A glutamine in a loop near the N terminus of the target, a DUF2190 family protein from Mailhella, marked one end of the binding site. From there the site ran along a β-strand, against which a 64-residue minibinder laid its own first strand.

Target sequence: MQNKIQGTHLVIYAPSSTPVKGGDLVKLGDSFYGVAVNDLAVNETGIVDTDGVFELPKATGAVTQGAPLYVGSDGKVTATATDKAYCGRAFAAAGGSDATVKVMLNFGVDPSAYNAG

Starting binder sequence: SVVAMLNREMTEANLWVDGVYKGTIEREKDGRLYAYDINGNLLSDKSYDDIYDAIKDIVKILLQ

Backbone model:
């Protein structure tokens, strides 16, 4: 193999300043997110999931099935792309005042970044 | 925060601190895991049997 650096399988995460709860969305990189499998104290290592469907807190605003989804500064998922990082696609529709949305994590491509001109 | 990316074979993990690459843990021919910085220098004098133990220790070192 000439250009393969490594295979990928598992992502291990350690919070450095604020502990996390199992089920929390955590940022792994630019437009790359995980969901913690277990509670993690500061500096404690643990597995995060990077694919699958997760029920996550939603900002106000309806989303349609398949909508591109982004993470706001409050950590909530929204269909509004402006100045927000892509995290995946809506698995199912959610009403405007619904507290959560089901997210296909890291799924698809960010359409807001697609047309560079 | 620290992110480690493991391969399926559990023979290699690459590590980032706040998005900055810091090095790798690799299983060598002796069957032991060793951790290297970006210059190829050992991050620790220890060798490890289990990649999760290696990651745990190296995370502590990287966050010092």
């Amino acid at each position: 193999m000439q250009n393969k650096i490594q295979g990928t399988h598992l992502v291990i995460y350690a919070p450095s300043s604020t502990p996390v709860k199992g089920g929390d969305l955590v940022k792994l990189g630019d437009s790359f997110y995980g969901v913690a499998v277990n509670d993690l104290a500061v500096n404690e290592t643990g597995i995060v999931d990077t694919d699958g469907v997760f029920e996550l807190p939603k900002a106000t605003g309806a989303v349609t099935q398949g909508a591109p989804l982004y993470v706001g500064s409050d950590g909530k998922v929204t269909a509004t792309a402006t100045d927000k990082a892509y995290c995946g696609r809506a698995f199912a529709a959610a009403g405007g005042s619904d507290a959560t949305v089901k997210v296909m994590l890291n799924f698809g491509v960010d359409p807001s970044a697609y047309n560079a001109g | 925060s620290v992110v480690a990316m493991l391969n399926r074979e559990m023979t290699e993990a690459n590590l980032w601190v706040d998005g900055v690459y810091k090095g790798t843990i690799e299983r060598e021919k002796d069957g032991r895991l060793y951790a290297y910085d970006i210059n190829g220098n050992l991050l620790s004098d220890k060798s490890y049997d289990d990649i999760y133990d290696a990651i745990k220790d190296i995370v502590k070192i990287l966050l010092q």

Nothing was assayed: all structures and effects on binding were computational predictions. Initially, binder V2, A4 and L6 paired through their backbones with target A14, I12 and H9/L10, respectively. The binder's second strand reached the glutamine, target Q6, and its helix covered target I12, N43 and T45. Each step mutated the incumbent, the best binder so far.

## Step 1: N7H + M10K

Checked in silico, N7H + M10K looked like a downgrade. In the binder loop following the first strand, N7 had rested against target G7, while M10 had grazed target H9 and L10. The variant could not be placed reliably, so neither the new ring nor the new charge could be singled out.

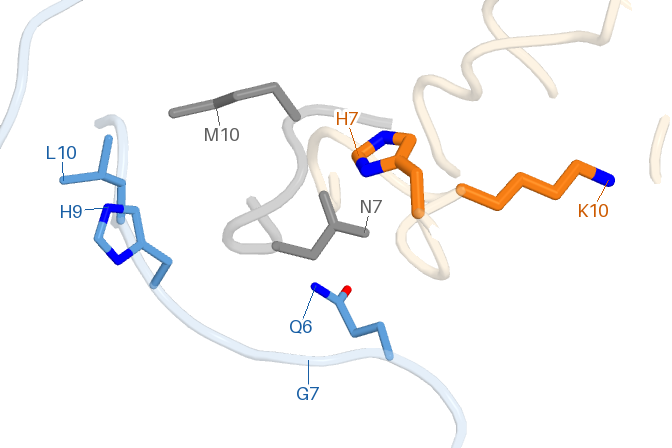
N7H + M10K overlaid on the earlier pose, with old side chains gray, new ones orange and target Q6, G7, H9 and L10 blue. Throughout, dashed lines are the polar contacts of just the one model drawn; the discussion ignores those that don't recur across predictions.

## Step 2: V2A + V3A

The V2A + V3A variant was expected to bind less tightly than the incumbent. Binder V2 had paired with target A14, and V3 had touched target L28. No dependable complex emerged, perhaps because alanine favors strands less than valine and offers less nonpolar surface.

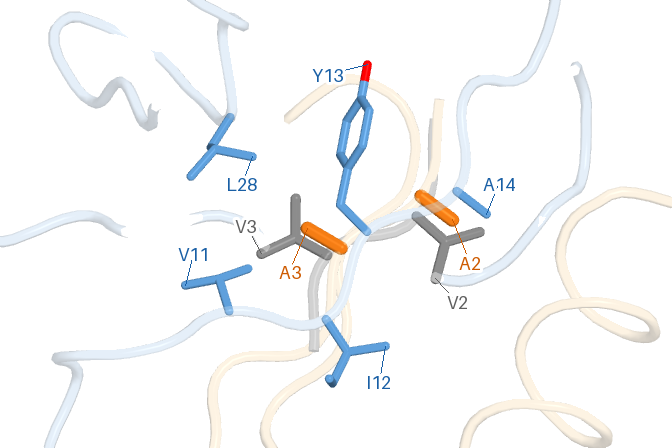
V2A + V3A beside target Y13, A14 and L28.

## Step 3: M5S + L6W

With M5S + L6W, predicted affinity fell. In the binder's first strand, M5 had lain against target Q6, T8 and V11, and L6 against target I12. The variant's position was uncertain. Serine may have left a gap, or tryptophan may have crowded the paired strands.

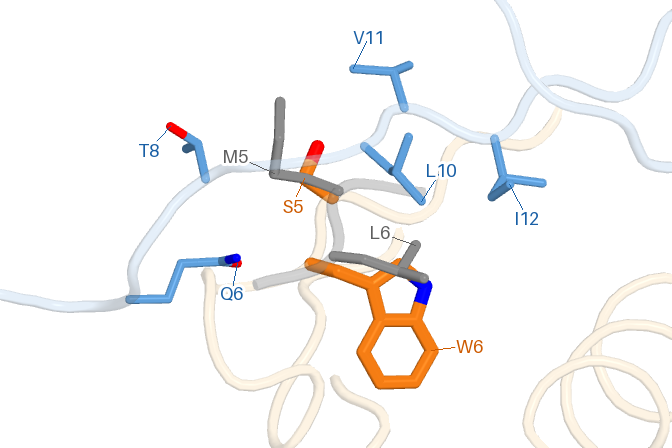
M5S + L6W overlaid on the earlier pose, near target T8, V11 and I12.

## Step 4: M5Y + L6V + Y52L

The M5Y + L6V + Y52L variant engaged the target far more strongly in the model and became the incumbent. Binder Y5 kept the backbone hydrogen bond to target Q6 and the contact with V11, but exchanged packing against Q6 and T8 for F32. Binder V6 stayed paired while its side chain switched from target I12 to L10, which binder M10 now also met. In the helix, L52 retained the contact with target I12. Aromatic packing and a strand-favoring valine plausibly helped, although no mutation was isolated.

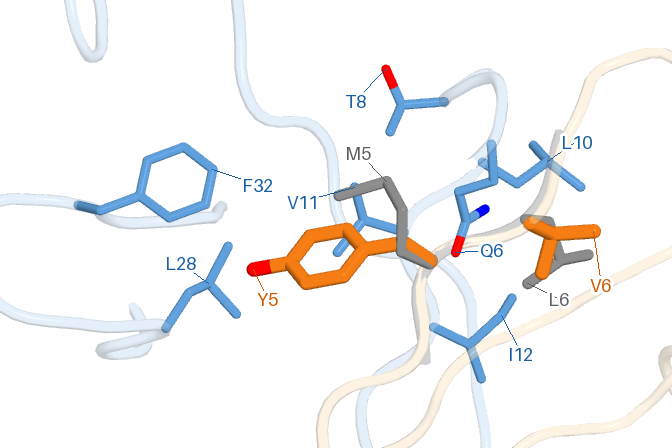
M5Y and L6V among target L10, V11, I12 and F32.

## Step 5: A13Y + L52F + I55M

On computational evaluation, A13Y + L52F + I55M appeared to be a major downgrade. Binder L52 and I55 had covered target I12 from the helix, while A13, in the second strand, had only brushed target Q6. No reliable arrangement was found. Position 52 had earlier accommodated tyrosine, so an aromatic ring there was not an obvious culprit.

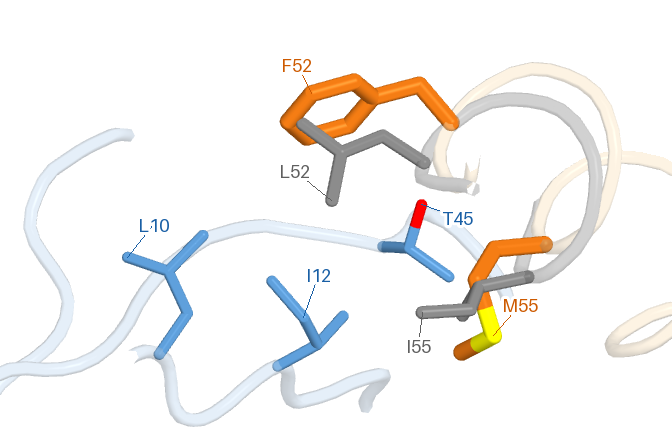
L52F and I55M overlaid on the earlier pose, near target L10, I12 and T45.

## Step 6: N14Q + D18Y

The N14Q + D18Y variant was predicted to bind much less tightly than the incumbent. Binder N14, in the second strand, had hydrogen-bonded to target Q6, whereas D18, in a loop, had scarcely reached target S16. The longer amide may have misaligned that bond, but the complex was too uncertain to tell.

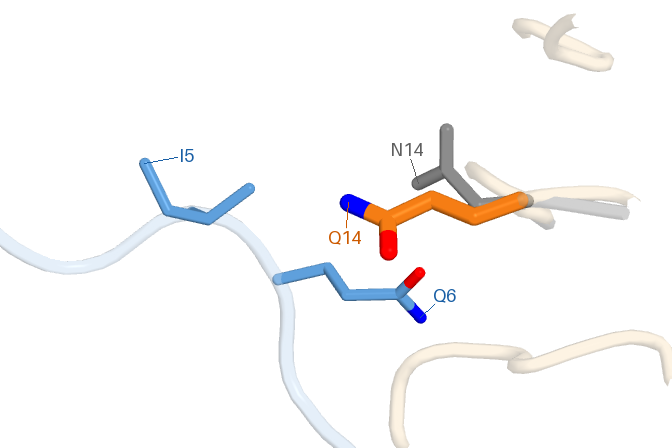
N14Q overlaid on the earlier pose, beside target I5 and Q6.

## Step 7: V3I + N14Q

With V3I + N14Q, computed affinity dropped sharply. Binder V3 had touched target Y13 and L28, but I3 kept only L28. Binder Q14 still lay against target Q6, without the hydrogen bond. Both variants carrying N14Q thus fared badly, suggesting that asparagine's shorter reach suited this site, though each included another mutation.

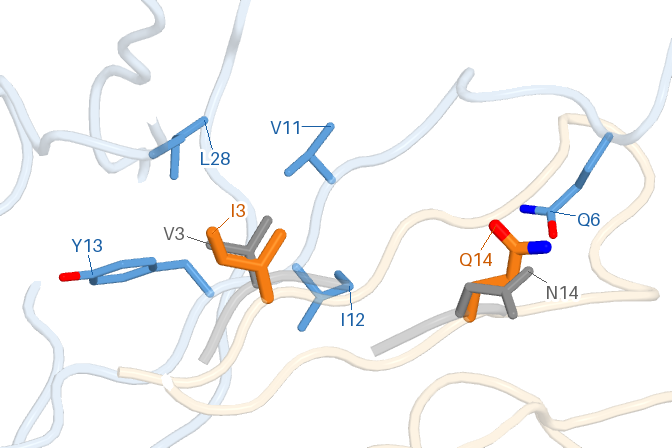
V3I + N14Q with target Q6, Y13 and L28.

## Step 8: N7F + E12F

The N7F + E12F variant was modelled as engaging the target far more weakly than the incumbent. Binder N7 and E12 had rested against target G7 and Q6, respectively, and the variant had no well-defined placement. Phenylalanine, bulky and unable to hydrogen-bond through its side chain, probably suited this polar loop poorly.

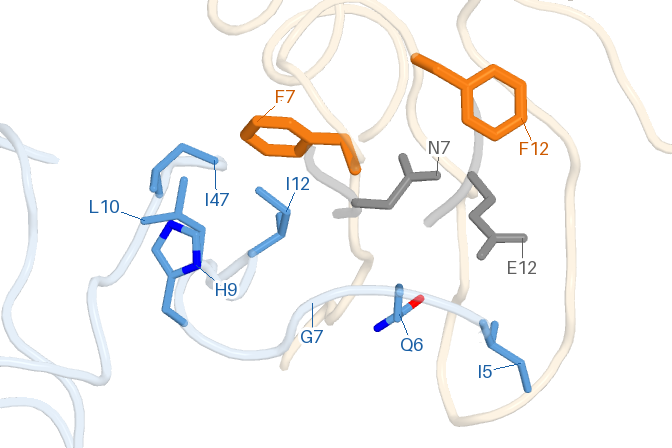
N7F + E12F near target I5, Q6, G7 and H9.

## Step 9: R8E + E12K

Assessed in silico, R8E + E12K looked like an upgrade, and both mutations were carried forward. Binder E8 lay against target H9, as arginine had. Binder K12 kept the contact with target Q6 and added a hydrogen bond to the backbone of target I5. Lysine can donate to a backbone carbonyl where glutamate cannot, which may explain the gain, although E8 could also have contributed.

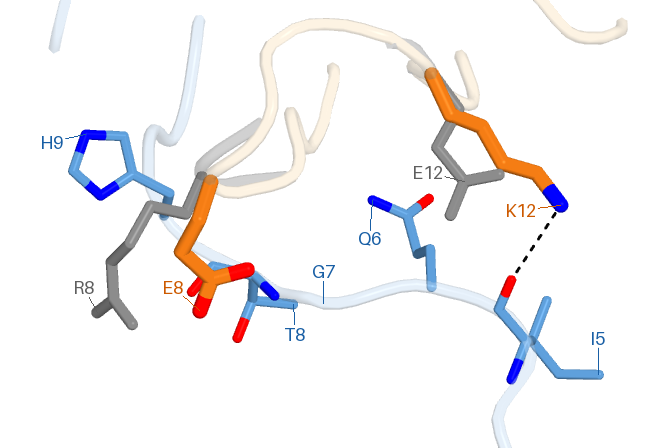
R8E + E12K beside target I5, Q6 and H9.

## Step 10: S1H + L52M

The S1H + L52M variant was expected to bind far less tightly than the incumbent. Binder S1 had touched target Y13 and hydrogen-bonded through its backbone to target S16, while L52 had covered target I12. The variant's binding mode was unresolved, leaving open whether the bulkier terminus or the more flexible helix residue was responsible.

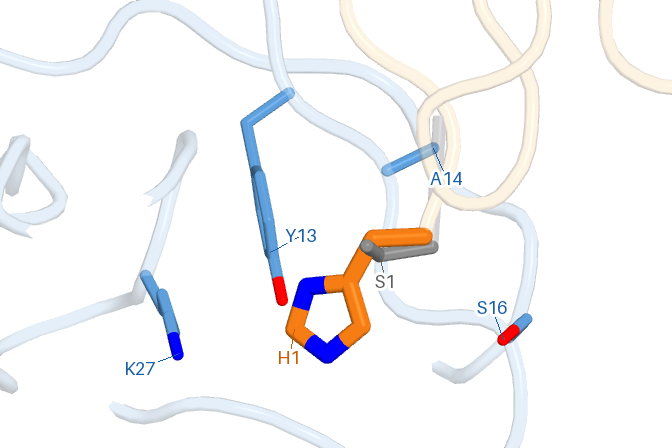
S1H overlaid on the earlier pose, near target Y13, A14 and S16.

## Step 11: Y5I + K12L

With Y5I + K12L, predicted affinity fell steeply. Binder I5 preserved the backbone bond to target Q6 but touched T8 instead of V11 and F32. Binder L12 still met target Q6 but could not hydrogen-bond to target I5. Interactions gained in steps 4 and 9 thus disappeared together, consistent with a role for either or both.

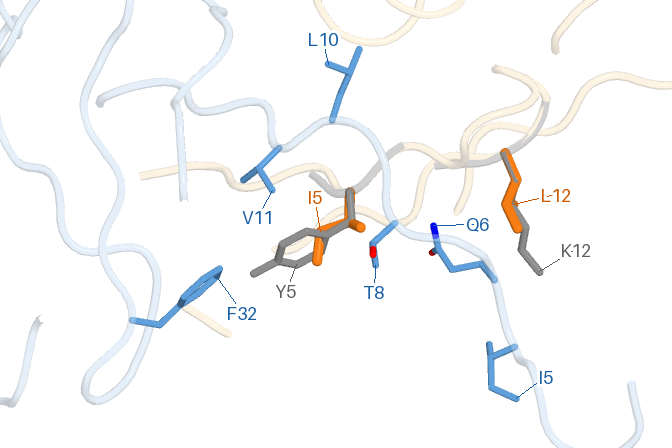
Y5I + K12L among target I5, Q6, T8, V11 and F32.

## Step 12: N7D + L63T

In the model, the N7D + L63T variant engaged the target more strongly than the incumbent, and replaced it. Binder D7 rested against target G7, as asparagine had. At the end of the helix, T63 kept leucine's contact with target N43 but lost that with S16. Small polar residues may suit these loop surfaces, but the contacts did not explain the gain.

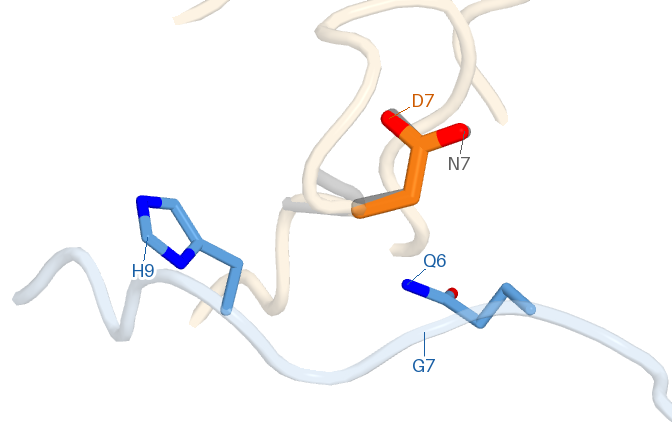
N7D beside target Q6, G7 and H9.

## Step 13: V2Y + V6S

Checked computationally, V2Y + V6S looked like a severe downgrade. Binder V2 and V6 had combined backbone pairing with side-chain contacts to target A14 and L10, respectively. The variant could not be positioned with confidence. Serine presumably gave up nonpolar contact with target L10, while the effect of tyrosine remained unknown.

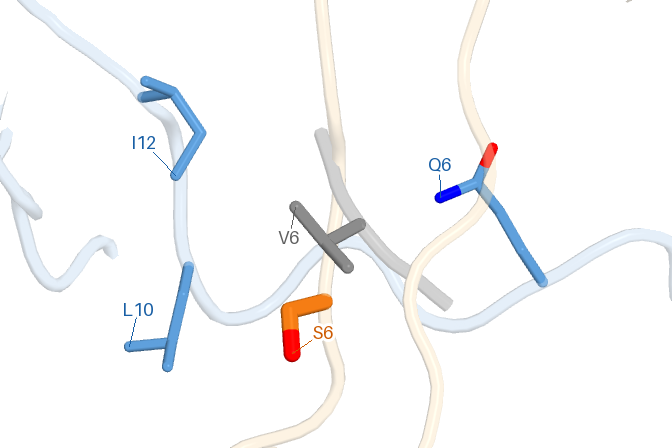
V6S near target Q6, L10 and I12.

## Step 14: V6L + K12V

The V6L + K12V variant was predicted to bind much more weakly than the incumbent. Binder V6 had nestled against target L10, and K12 had bonded to the backbone of target I5, which a valine side chain cannot do. No trustworthy complex resulted. Leucine had been accommodated at position 6 in the starting binder, so its size alone was an unlikely explanation.

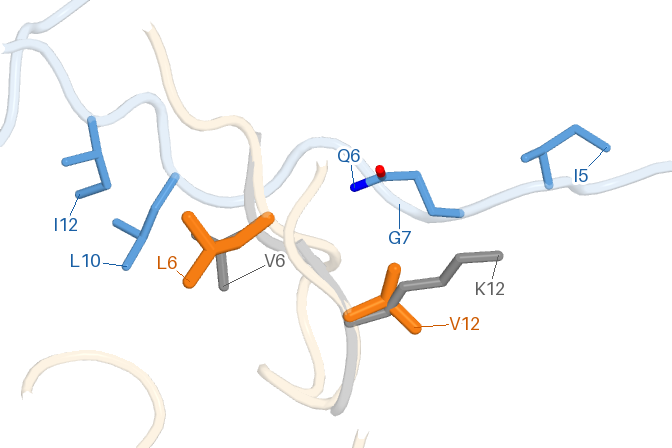
V6L + K12V overlaid on the earlier pose, near target I5, L10 and I12.

## Step 15: A4G + M10F

With A4G + M10F, modelled affinity declined markedly. Binder G4 still paired with target I12, and F10 still touched target L10, but the binder shifted. Its Y5 gained contact with target T8, its V6 with I12, and its D7 a backbone bond with G7. Meanwhile, binder S1 lost target Y13 and S16, and V2 lost its pairing with A14. Glycine's flexibility or phenylalanine's bulk may have loosened the start of the strand.

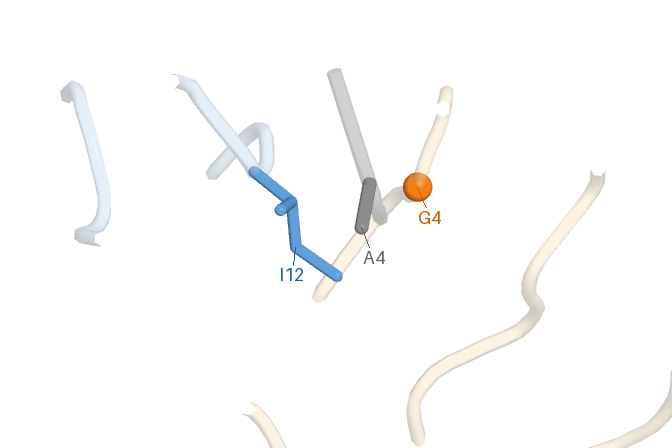
A4G beside target I12.

## Step 16: D7P + E8D + K56R

The D7P + E8D + K56R variant was computed to engage the target far less strongly than the incumbent. Binder D7 and E8 had lain against target G7 and H9, while K56, in the helix, had only skimmed target T45. Proline may have distorted the binder loop, but with no reliable structure this remained conjecture.

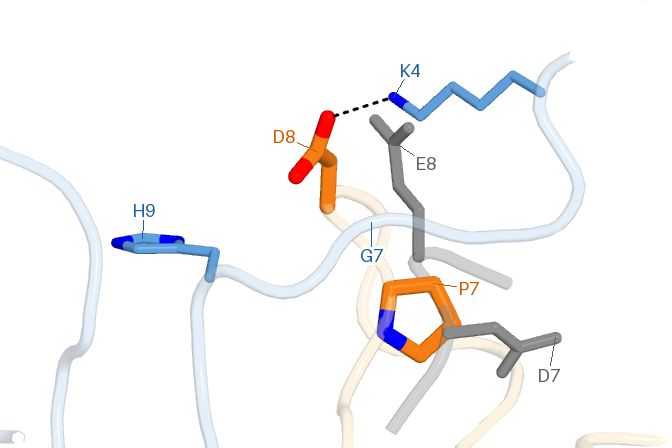
D7P and E8D near target K4, G7 and H9.

## Step 17: Y5E + V6L

Evaluated in silico, Y5E + V6L appeared to be a large downgrade. Binder Y5 had covered target V11 and F32, and V6 had met target L10. The variant's placement was unresolved. A carboxylate probably suited that nonpolar patch poorly, although the other variant restoring leucine had also fared badly.

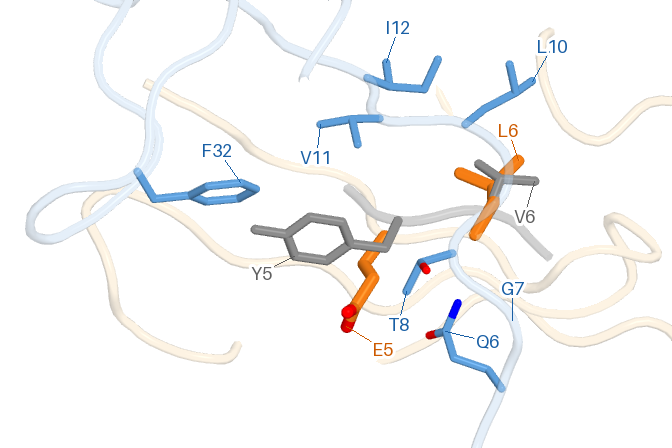
Y5E + V6L overlaid on the earlier pose, near target L10, V11 and F32.

## What the predictions favored

The best design came from step 12 and carried M5Y + L6V + N7D + R8E + E12K + Y52L + L63T. It was predicted to bind far better than the starting binder, with a confidently modelled interface.

Final binder sequence: SVVAYVDEEMTKANLWVDGVYKGTIEREKDGRLYAYDINGNLLSDKSYDDILDAIKDIVKILTQ

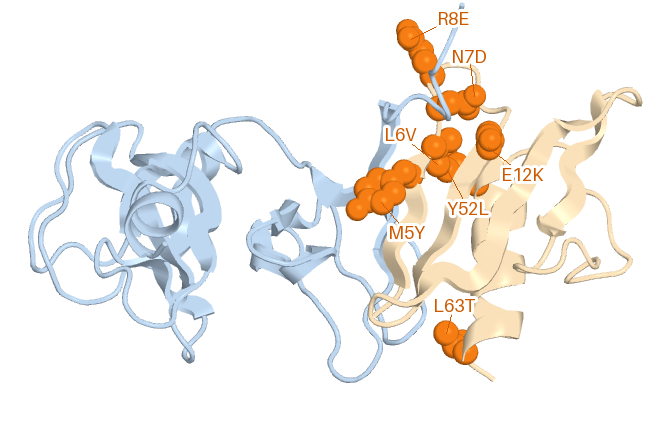
The final complex, with the target pale blue, the binder pale orange and side chains differing from the start as orange spheres.

Because mutations always came in groups, individual preferences remained inferences. The predictions favored an intact binder strand paired along target H9 to A14, with S1 at its tip, alanine at position 4 and valines at 2, 3 and 6. They favored tyrosine at binder position 5 over target V11 and F32, and nonpolar cover for target L10 from binder V6 and M10. In the helix, L52, I55 and V59 covered target I12 and T45, with T63 beside target N43.

The target's N-terminal loop appeared to prefer polar partners: binder K12 for the I5 backbone, N14 for Q6, D7 beside G7 and E8 beside H9. The predictions disfavored variants that put glycine, serine or glutamate within the binder's first strand, rings at position 7, nonpolar residues at 12 or glutamine at 14.